User: Which surface does this antibody Fv cover on its target, a helix-turn-helix domain protein from Bacillaceae?
Target: MISIGERIKTIRIENFYTQAEFAKLLGISQGTLSDIEKGKCYPSFHTLKSLRSAVNADINKLLDDQS
Starting Fv: VH: QVQLVQSGAEVKKPGSSVKVSCKASGGSISDFDISWVRQAPGQGLEWMGWISPSFGTTNYAQKFQGRVIITADESSNTAYMELNSLKSEDTAVYYCAKQSIYYSDDYGETYAAWLDIWGQGTMVTVSS VL: DIVLTQTPLSLPVSLGDQASISCRSSQSRLPGGRKTFIHWYLQKPGQSPKLLIYKTSDRASGVPDRFSGSGSGTDFTLKISRVEAEDLGVYFCSQLGNRPSLTFGAGTKLELK

Backbone model:
């Protein structure tokens, strides 16, 4: 089981984006994305909606915190 | 020792659809991406798209956007590729393949992807 | 998108010959200045393609050391030091494309003279 930040990073890597490119795609700063990926903060609702629209991410799977 | 076994050959009429299955064994499809590649008779390899089953993300080649749907069912450990509005030029062998990735750092400076395990292929013939 | 140009398209050889196949990429880098690698596949008649070389120079499991890959920038080469009958078939190079995509060269048919 991996954190929400690691799951977002996995999606970024699977789509072959740089951190800067993915942050731009999500409408957030690269620094904010870095903090999210490292677990220093949680993604906003806007960020989660952007993931769904930008890369067709399944939000239910993304938020599934089963351990 | 992942293995990929595909569904059998199909003969289809123009305008219809085909759905090819790709069942994994020796590993979970939630752990790797699956690409679909086709090869028309006497022709080279043509990438169609891929799926990452863990978070449901898909990517399709521009040529197939709107006609191809790639899905995965983790409970049956099976991926699917559906191609709609078939034409005679869609006659080909369709392969699924396990996709491995490489990345050098957290910022995305170097990426690679390759297909290390292939299914046996599924011949789809579209004829009127 | 990125185009891979393989040369030659047909390579007639005698068993025991050294063979060399070229793959040239239309771009040295992906968007954003990212680097990537070339991979090589062999497809024998009636079979699925099989991975030979990944990350330009790494041999896949079970691939004999007579196969070697090299290159950088836009120019990449697959070499076979001594061709055996089991090496005959079509060789494809591949790399990651500009959008999340994979691209293949047109193939090089290694065949007996």
């Amino acid at each position: 089981m991996i954190s929400i930040g690691e799951r977002i990073k996995t999606i970024r890597i699977e789509n072959f984006y740089t951190q800067a490119e993915f942050a731009k795609l999500l409408g957030i700063s690269q620094g904010t994305l870095s903090d999210i990926e490292k677990g220093k903060c949680y993604p906003s609702f806007h960020t989660l909606k952007s993931l769904r629209s930008a890369v067709n991410a399944d939000i239910n799977k993304l938020l599934d915190d089963q351990s | 020792q992942v293995q990929l076994v595909q569904s059998g050959a199909e003969v289809k009429k123009p305008g219809s659809s085909v759905k090819v299955s790709c069942k994994a064994s020796g590993g979970s499809i939630s752990d790797f991406d699956i690409s679909w590649v086709r090869q028309a008779p006497g022709q080279g390899l043509e990438w169609m798209g891929w799926i990452s089953p863990s978070f449901g993300t898909t990517n399709y080649a521009q040529k197939f956007q709107g006609r191809v749907i790639i899905t995965a069912d983790e409970s049956s450990n099976t991926a699917y590729m559906e191609l709609n509005s078939l034409k005679s030029e869609d006659t080909a062998v369709y392969y699924c393949a396990k996709q491995s990735i490489y990345y050098s750092d957290d910022y995305g400076e170097t990426y690679a992807a390759w297909l290390d395990i292939w299914g046996q292929g599924t011949m789809v013939t579209v004829s009127s | 998108d990125i185009v891979l140009t393989q040369t030659p398209l047909s390579l007639p050889v005698s068993l025991g010959d050294q063979a060399s196949i070229s793959c040239r990429s239309s771009q040295s880098r992906l968007p954003g200045g990212r680097k990537t690698f070339i991979h090589w596949y062999l497809q024998k008649p009636g079979q699925s393609p099989k991975l030979l070389i990944y990350k330009t120079s790494d041999r896949a499991s079970g691939v004999p050391d007579r196969f070697s890959g090299s290159g950088s920038g836009t120019d990449f080469t697959l070499k076979i030091s001594r061709v055996e009958a089991e090496d005959l078939g079509v060789y494809f190079c591949s790399q990651l494309g500009n959008r999340p995509s994979l691209t293949f060269g047109a193939g090089t048919k290694l065949e007996l003279k």

Reply: It covers the helix carrying Arg7 to Asn15, the loop from Phe16 to Thr18, the start of the next helix, and a patch from Val55 to Leu62. All structures and outcomes here are computed predictions, untested by experiment. Binder residues carry HC or LC for heavy or light chain, unprefixed residues are the target's, and numbering is sequential along each chain.

User: HC Thr57 rests against Val55 and Ala57. Can you tell me whether HC Thr57Ser damages the interface?

Reply: No, predicted binding holds. Serine keeps Val55, loses Ala57 and hydrogen-bonds to Asn15, perhaps an even trade. The starting design remains the best so far.

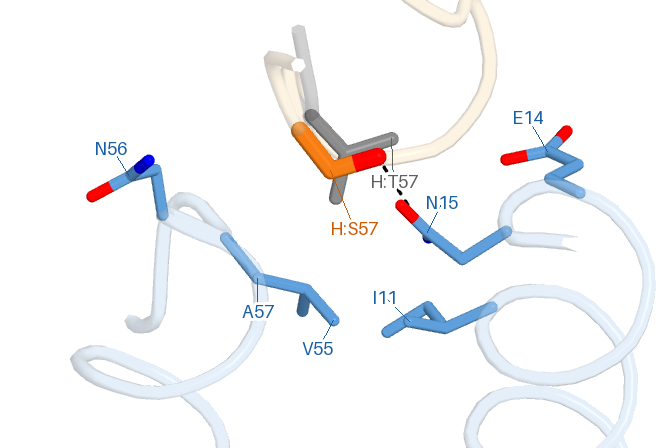
HC Thr57Ser near Asn15, Val55 and Ala57, with the old side chain gray, the new one orange and target residues blue. Each close-up shows one of several predicted models, with close polar atoms joined by dashes; the text goes by what most predictions agree on, which may be fewer bonds.

User: HC Tyr103 lies against Ile13, HC Gly108 grazes Arg12, Tyr17 and Thr18, and LC Gly32 grazes Glu21. Is HC Tyr103Leu + HC Gly108Trp + LC Gly32Arg harmful or helpful?

Reply: Harmful, the predictions suggest, so it is dropped. The mutant has no reliable modelled placement, leaving no contacts to explain the loss.

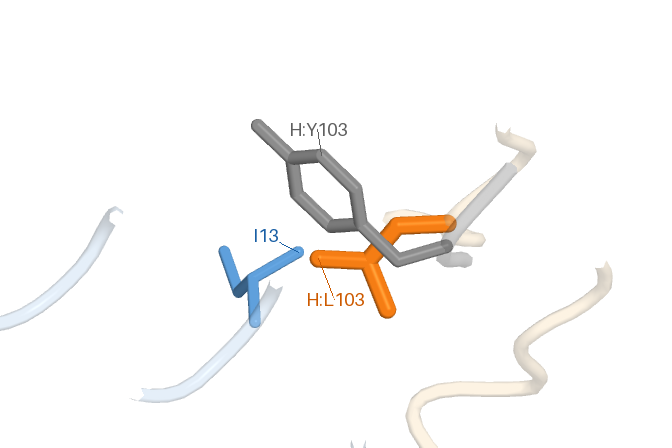
HC Tyr103Leu beside Ile13, with the mutant laid onto the earlier design's pose.

User: The HC Pro53 backbone hydrogen-bonds to Lys61, and HC Gly56 brushes Asn56. True or false: HC Pro53Val + HC Gly56Phe would boost affinity.

Reply: False; predicted affinity stays about level. Valine keeps the backbone bond, and phenylalanine meets Asp58 and Lys61, charged neighbours that may offer a ring little reward. Neither substitution is kept.

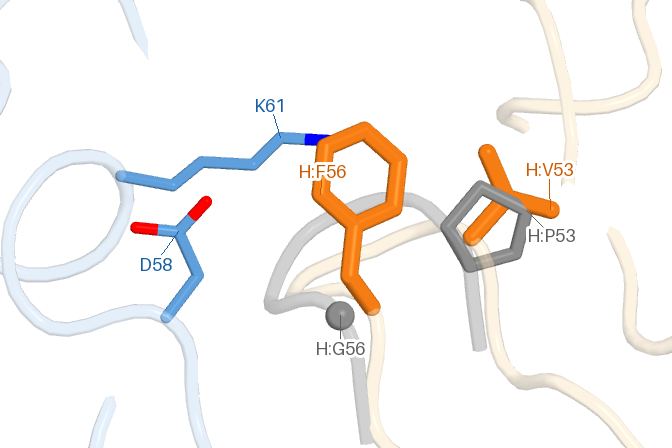
HC Pro53Val + HC Gly56Phe beside Asp58 and Lys61.

User: HC Phe55 nestles among Arg7, Thr10, Ile11, Lys61 and Leu62, pairing backbones with Asp58. HC Asp106 salt-bridges Lys9 and bonds to Arg12, while LC Arg34 engages Phe16, Thr18 and Glu21. Is binding impaired by HC Phe55Tyr + HC Asp106Ser + LC Arg34Trp?

Reply: Yes, it is predicted to be impaired, and the mutant is set aside. No dependable structure emerges. Removing two salt-bridging side chains or adding a hydroxyl among nonpolar groups could hurt, but the effects cannot be separated.

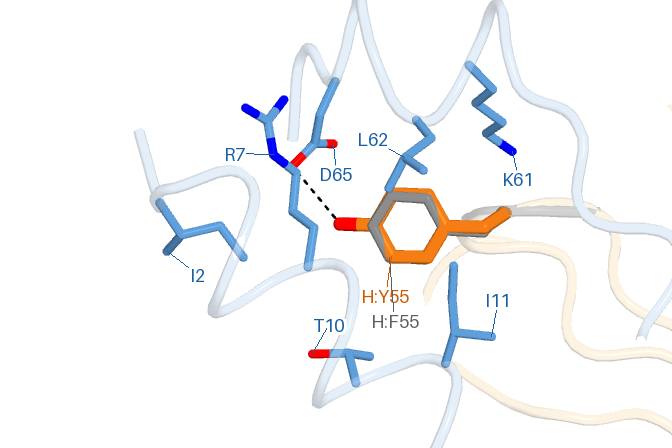
HC Phe55Tyr among Arg7, Thr10, Ile11, Lys61 and Leu62.

User: HC Ser54 only skims Glu14 and Lys61. Is HC Ser54Arg an upgrade over the best design so far?

Reply: Yes, it's a predicted upgrade, and it is carried forward. Arginine salt-bridges Glu14, plausibly offsetting repulsion between that glutamate and HC Asp33. HC Ile101 also gains contact with Glu14 and HC Glu109 with Thr18, while HC Asp106 releases Lys9 and Arg12.

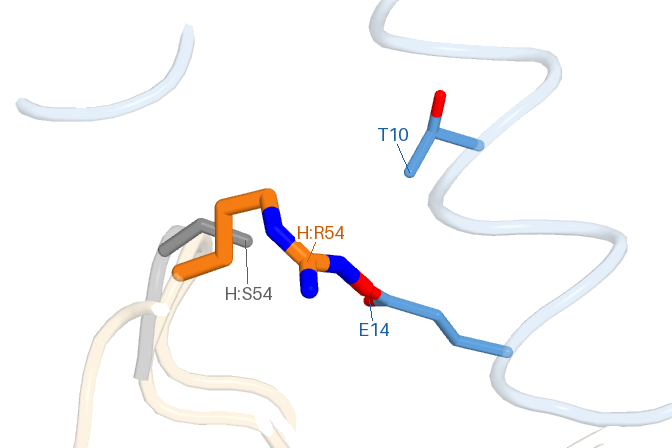
HC Ser54Arg near Thr10 and Glu14.

User: HC Ser52 touches Glu14. HC Tyr111 sits against Ile13, Phe16 and Tyr17, hydrogen-bonding to the Tyr17 backbone. Does HC Ser52Gly + HC Tyr111Phe compromise binding?

Reply: No, it's a computed improvement and becomes the best design so far. Glycine makes no lasting contact, while phenylalanine gives up the hydrogen bond, keeps the ring's neighbours and adds Thr18. This largely nonpolar patch may prefer a plain ring, though neither substitution is tested alone.

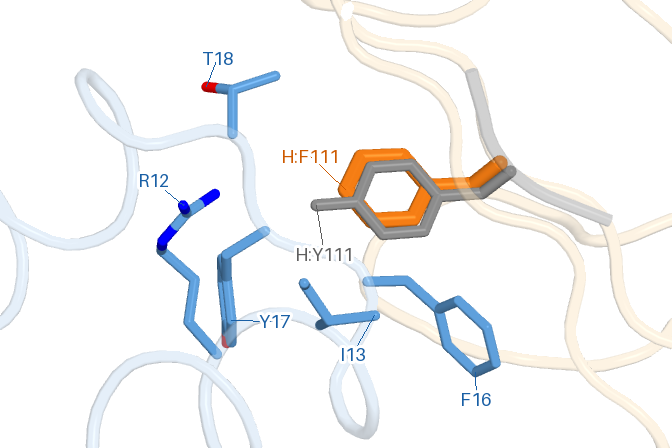
HC Tyr111Phe beside Ile13, Phe16, Tyr17 and Thr18.

User: HC Asp33 is near Glu14, HC Arg54 now only grazes Ile2 and Lys61, and HC Tyr103 touches Ile13. Would HC Asp33Glu + HC Arg54Val + HC Tyr103Phe damage the interface?

Reply: No, binding is expected to hold, though the mutant is not adopted. Glutamate touches Glu14 but retains the like charge, valine hardly reaches Lys61, and phenylalanine still covers Ile13. Probably little of the interface chemistry changes.

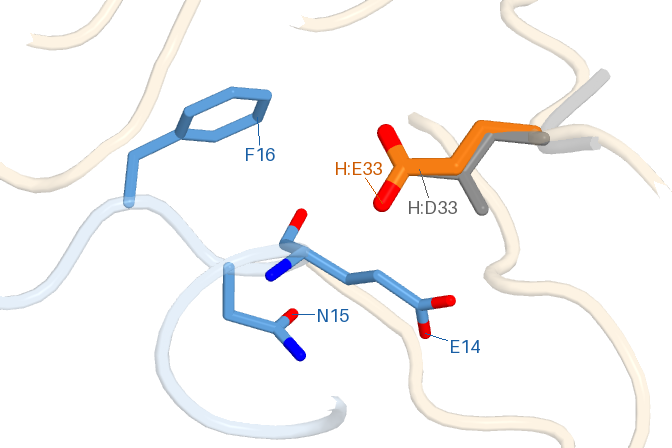
HC Asp33Glu near Glu14, Asn15 and Phe16.

User: HC Gly52 and HC Thr110 have no stable target contacts, while LC Arg34 touches Thr18 and salt-bridges Glu21. Is HC Gly52Ser + HC Thr110Asp + LC Arg34Lys harmful or helpful?

Reply: Helpful, by prediction, and all three are carried forward. The restored serine meets Glu14 again, and aspartate finds no steady partner. Lysine keeps arginine's contacts and bonds to the Phe16 backbone, while the LC Gly32 backbone gains a bond to Glu21. The shorter cation may let this loop settle better, but this mutant alone cannot assign credit.

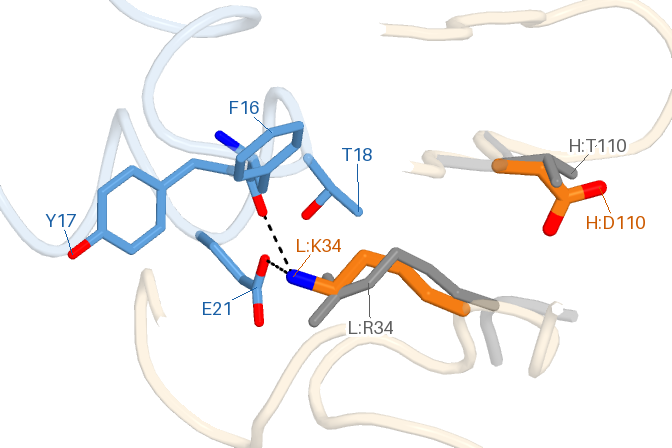
LC Arg34Lys + HC Thr110Asp with Phe16, Tyr17, Thr18 and Glu21.

User: HC Gly56 lightly brushes Asn56, Asp58 and Lys61, and HC Tyr103 still covers Ile13. True or false: HC Gly56Asp + HC Tyr103Asp would boost affinity.

Reply: False; predicted affinity falls sharply, and the pair is discarded. The binder shifts, with HC Asp56 bonding through its backbone to Lys61 and HC Asp103 salt-bridging Arg12. HC Phe55 loses Ile11 and its backbone pairing with Asp58. The new polar contacts apparently cannot replace the lost packing.

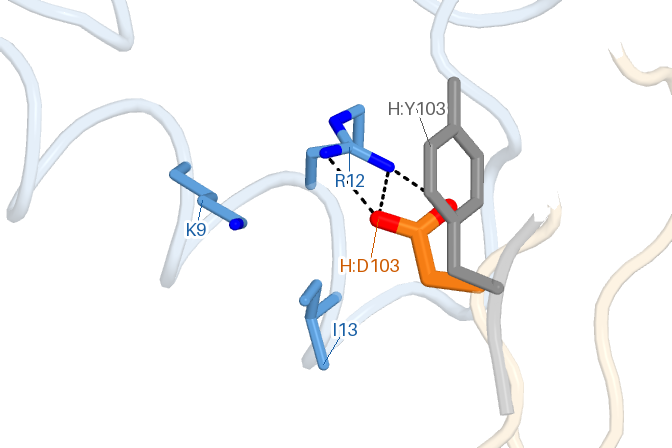
HC Tyr103Asp near Lys9, Arg12 and Ile13, with the old binder laid onto the new pose.

User: HC Ile101 leans on Glu14 and Phe16. Is binding impaired by HC Ile101Ala?

Reply: Yes, modelled binding is impaired, so isoleucine stays. Alanine reaches only Phe16. HC Glu109 loses its hold on Arg12, Thr18 and Gln19, while HC Asp106 returns to Lys9 and Arg12. Isoleucine's bulk probably both fills space and helps position this long loop, CDR-H3.

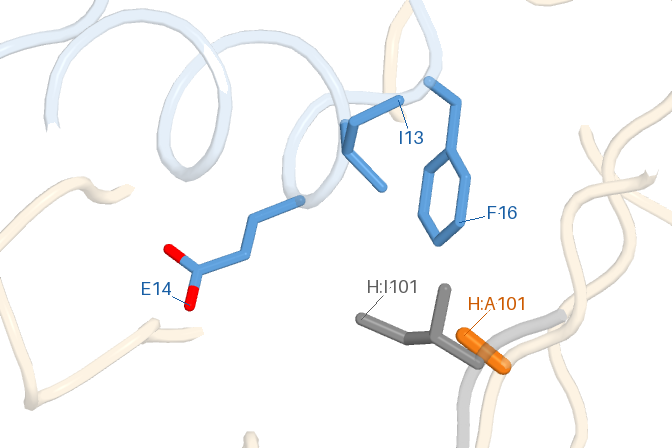
HC Ile101Ala beside Ile13, Glu14 and Phe16.

User: Alongside that isoleucine's contacts, HC Phe111 spans Ile13, Phe16, Tyr17 and Thr18. Is HC Ile101Val + HC Phe111Pro an upgrade?

Reply: No, it's a large predicted downgrade and is not kept. Both new residues touch only Phe16, and HC Glu109 again loses its partners. Smaller side chains likely leave the nonpolar patch poorly covered, and proline may also distort the loop.

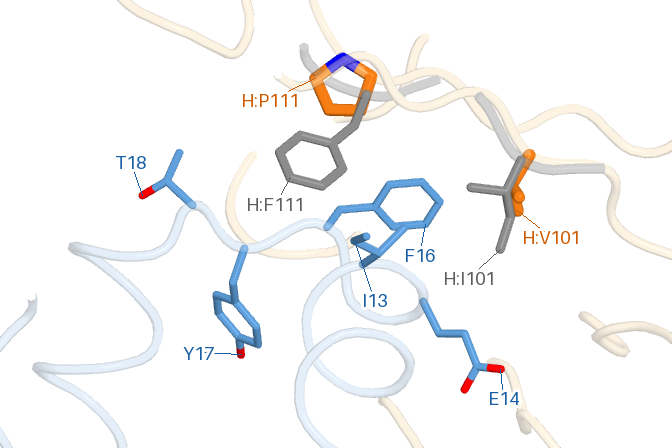
HC Ile101Val + HC Phe111Pro with Ile13, Glu14, Phe16, Tyr17 and Thr18.

User: HC Glu109 salt-bridges Arg12, touches Thr18 and bonds to the Gln19 backbone, next to the patch under HC Phe111. Does HC Glu109Val + HC Phe111Tyr compromise binding relative to the best design so far?

Reply: Yes, it compromises predicted binding, so neither is retained. Valine has no lasting contact, and tyrosine trades Thr18 for a bond to the Tyr17 backbone. Losing the glutamate's polar network is a plausible cause, although the hydroxyl may contribute.

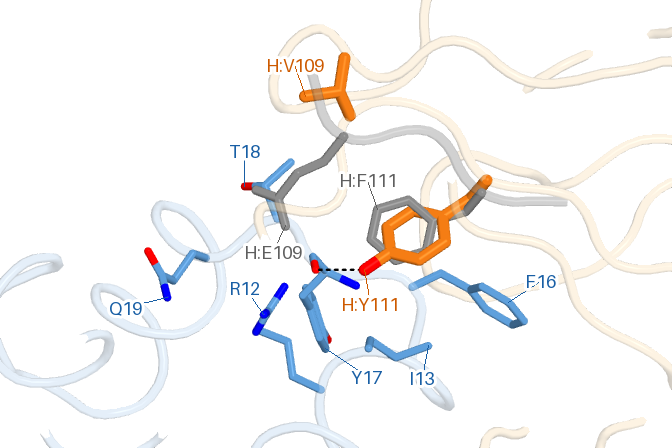
HC Glu109Val + HC Phe111Tyr near Arg12, Tyr17, Thr18 and Gln19.

User: HC Phe55 occupies its pocket by Ile11 and Leu62, and HC Tyr103 rests on Ile13. Can you tell me whether HC Phe55Trp + HC Tyr103Trp damages the interface?

Reply: Yes, binding is expected to suffer badly, and the mutant is dropped. The tryptophans keep the old contacts, with HC Trp55 adding Ile2 and HC Trp103 adding Lys9. The contacts therefore don't explain the loss, though the larger rings might fit with strain.

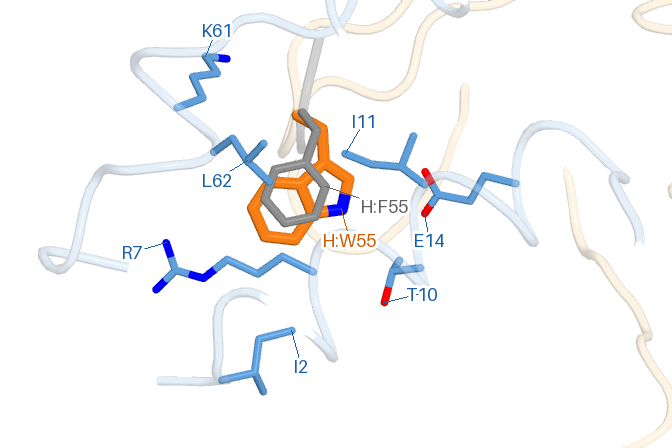
HC Phe55Trp among Ile2, Arg7, Thr10, Ile11, Lys61 and Leu62.

User: HC Ala112 just reaches Phe16, and LC Pro100 lies against Asn15 and Tyr17. Is HC Ala112Lys + LC Pro100His harmful or helpful?

Reply: Very harmful, according to the predictions, so both are left behind. Lysine finds no steady partner, while histidine contacts Asn15 through Tyr17 and bonds to the Asn15 and Phe16 backbones. HC Glu109 loses its network, suggesting a loop rearrangement that outweighs the new contacts.

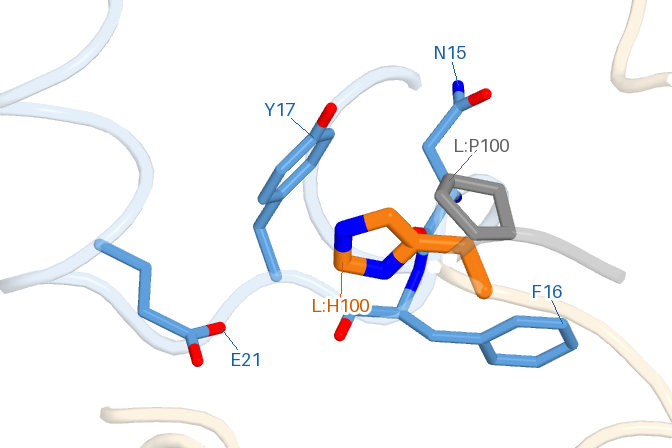
LC Pro100His near Asn15, Phe16, Tyr17 and Glu21.

User: LC Lys34 bonds to the Phe16 backbone, touches Thr18 and salt-bridges Glu21. True or false: LC Lys34Arg would boost affinity.

Reply: False; computed affinity goes down, and lysine stays. Arginine makes the same contacts, but LC Gly32 loses its bond to Glu21, perhaps displaced by the broader charged group. This lone reversal supports a real contribution from lysine to the earlier predicted gain.

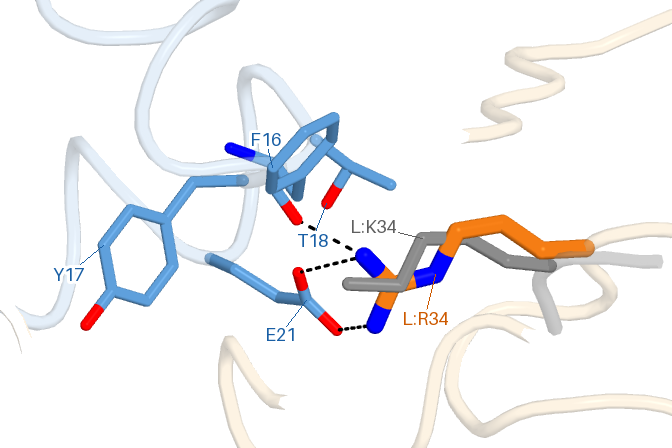
LC Lys34Arg beside Phe16, Tyr17, Thr18 and Glu21.

User: HC Glu109 holds Arg12, Thr18 and Gln19, HC Phe111 covers the patch around Phe16, and LC Gly32 bonds to Glu21. Is binding impaired by HC Glu109His + HC Phe111Tyr + LC Gly32Val?

Reply: Yes, predicted binding is severely impaired, and the mutant is rejected. Histidine keeps only Thr18, tyrosine bonds to the Tyr17 backbone but loses Ile13 and Thr18, and valine makes no stable contact. LC Lys34 also releases Thr18 and Glu21. Losing salt bridges on both chains probably contributes.

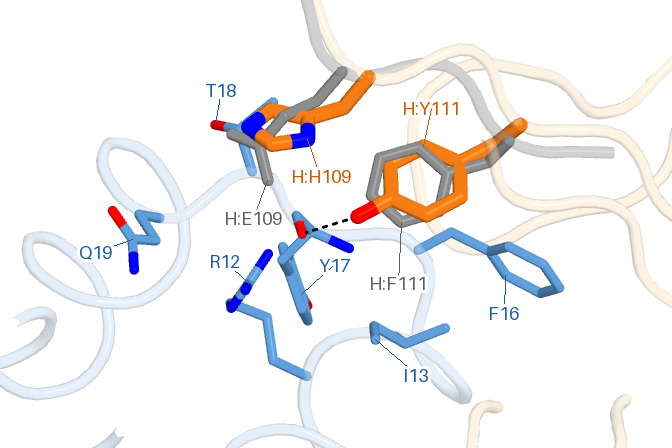
HC Glu109His + HC Phe111Tyr near Arg12, Ile13, Tyr17, Thr18 and Gln19.

User: Which design is best overall, and what does this target want from a binder?

Reply: The best carries HC Ser54Arg + HC Thr110Asp + HC Tyr111Phe + LC Arg34Lys and is predicted to bind far better than the start.
Its sequence: VH: QVQLVQSGAEVKKPGSSVKVSCKASGGSISDFDISWVRQAPGQGLEWMGWISPRFGTTNYAQKFQGRVIITADESSNTAYMELNSLKSEDTAVYYCAKQSIYYSDDYGEDFAAWLDIWGQGTMVTVSS VL: DIVLTQTPLSLPVSLGDQASISCRSSQSRLPGGKKTFIHWYLQKPGQSPKLLIYKTSDRASGVPDRFSGSGSGTDFTLKISRVEAEDLGVYFCSQLGNRPSLTFGAGTKLELK

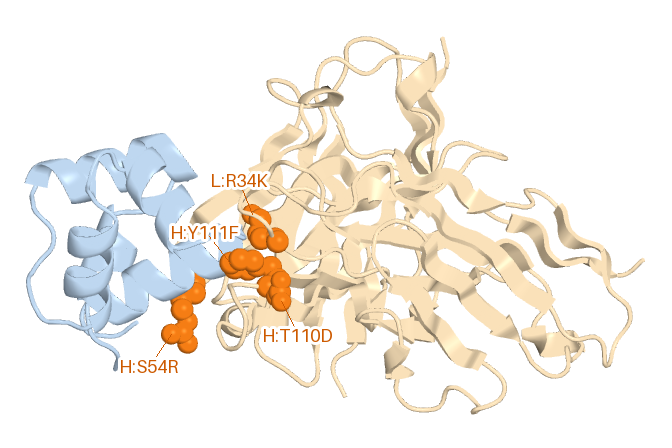
The final complex, with the target pale blue, the binder pale orange and side chains that differ from the start as orange spheres.

The predictions favor nonpolar cover over Ile13 and Phe16: isoleucine at HC 101, tyrosine or perhaps phenylalanine at HC 103, and phenylalanine at HC 111. HC Phe55 fills a second site by Ile11 and Leu62. Around these, they favor complementary charges, with HC Glu109 facing Arg12 and lysine rather than arginine at LC 34 facing Glu21, supported by LC Gly32. Arginine is favored over serine at HC 54, although its Glu14 salt bridge does not persist, and HC Asp110 has no demonstrated role.

They argue against shrinking HC Ile101 to alanine. Less certainly, because these substitutions come in combinations, they disfavor removing the HC Phe111 ring, replacing HC Glu109, putting tryptophans at HC 55 and HC 103 or aspartates at HC 56 and HC 103, and enlarging HC Ala112 and LC Pro100. Extra contacts alone do not ensure better predicted binding.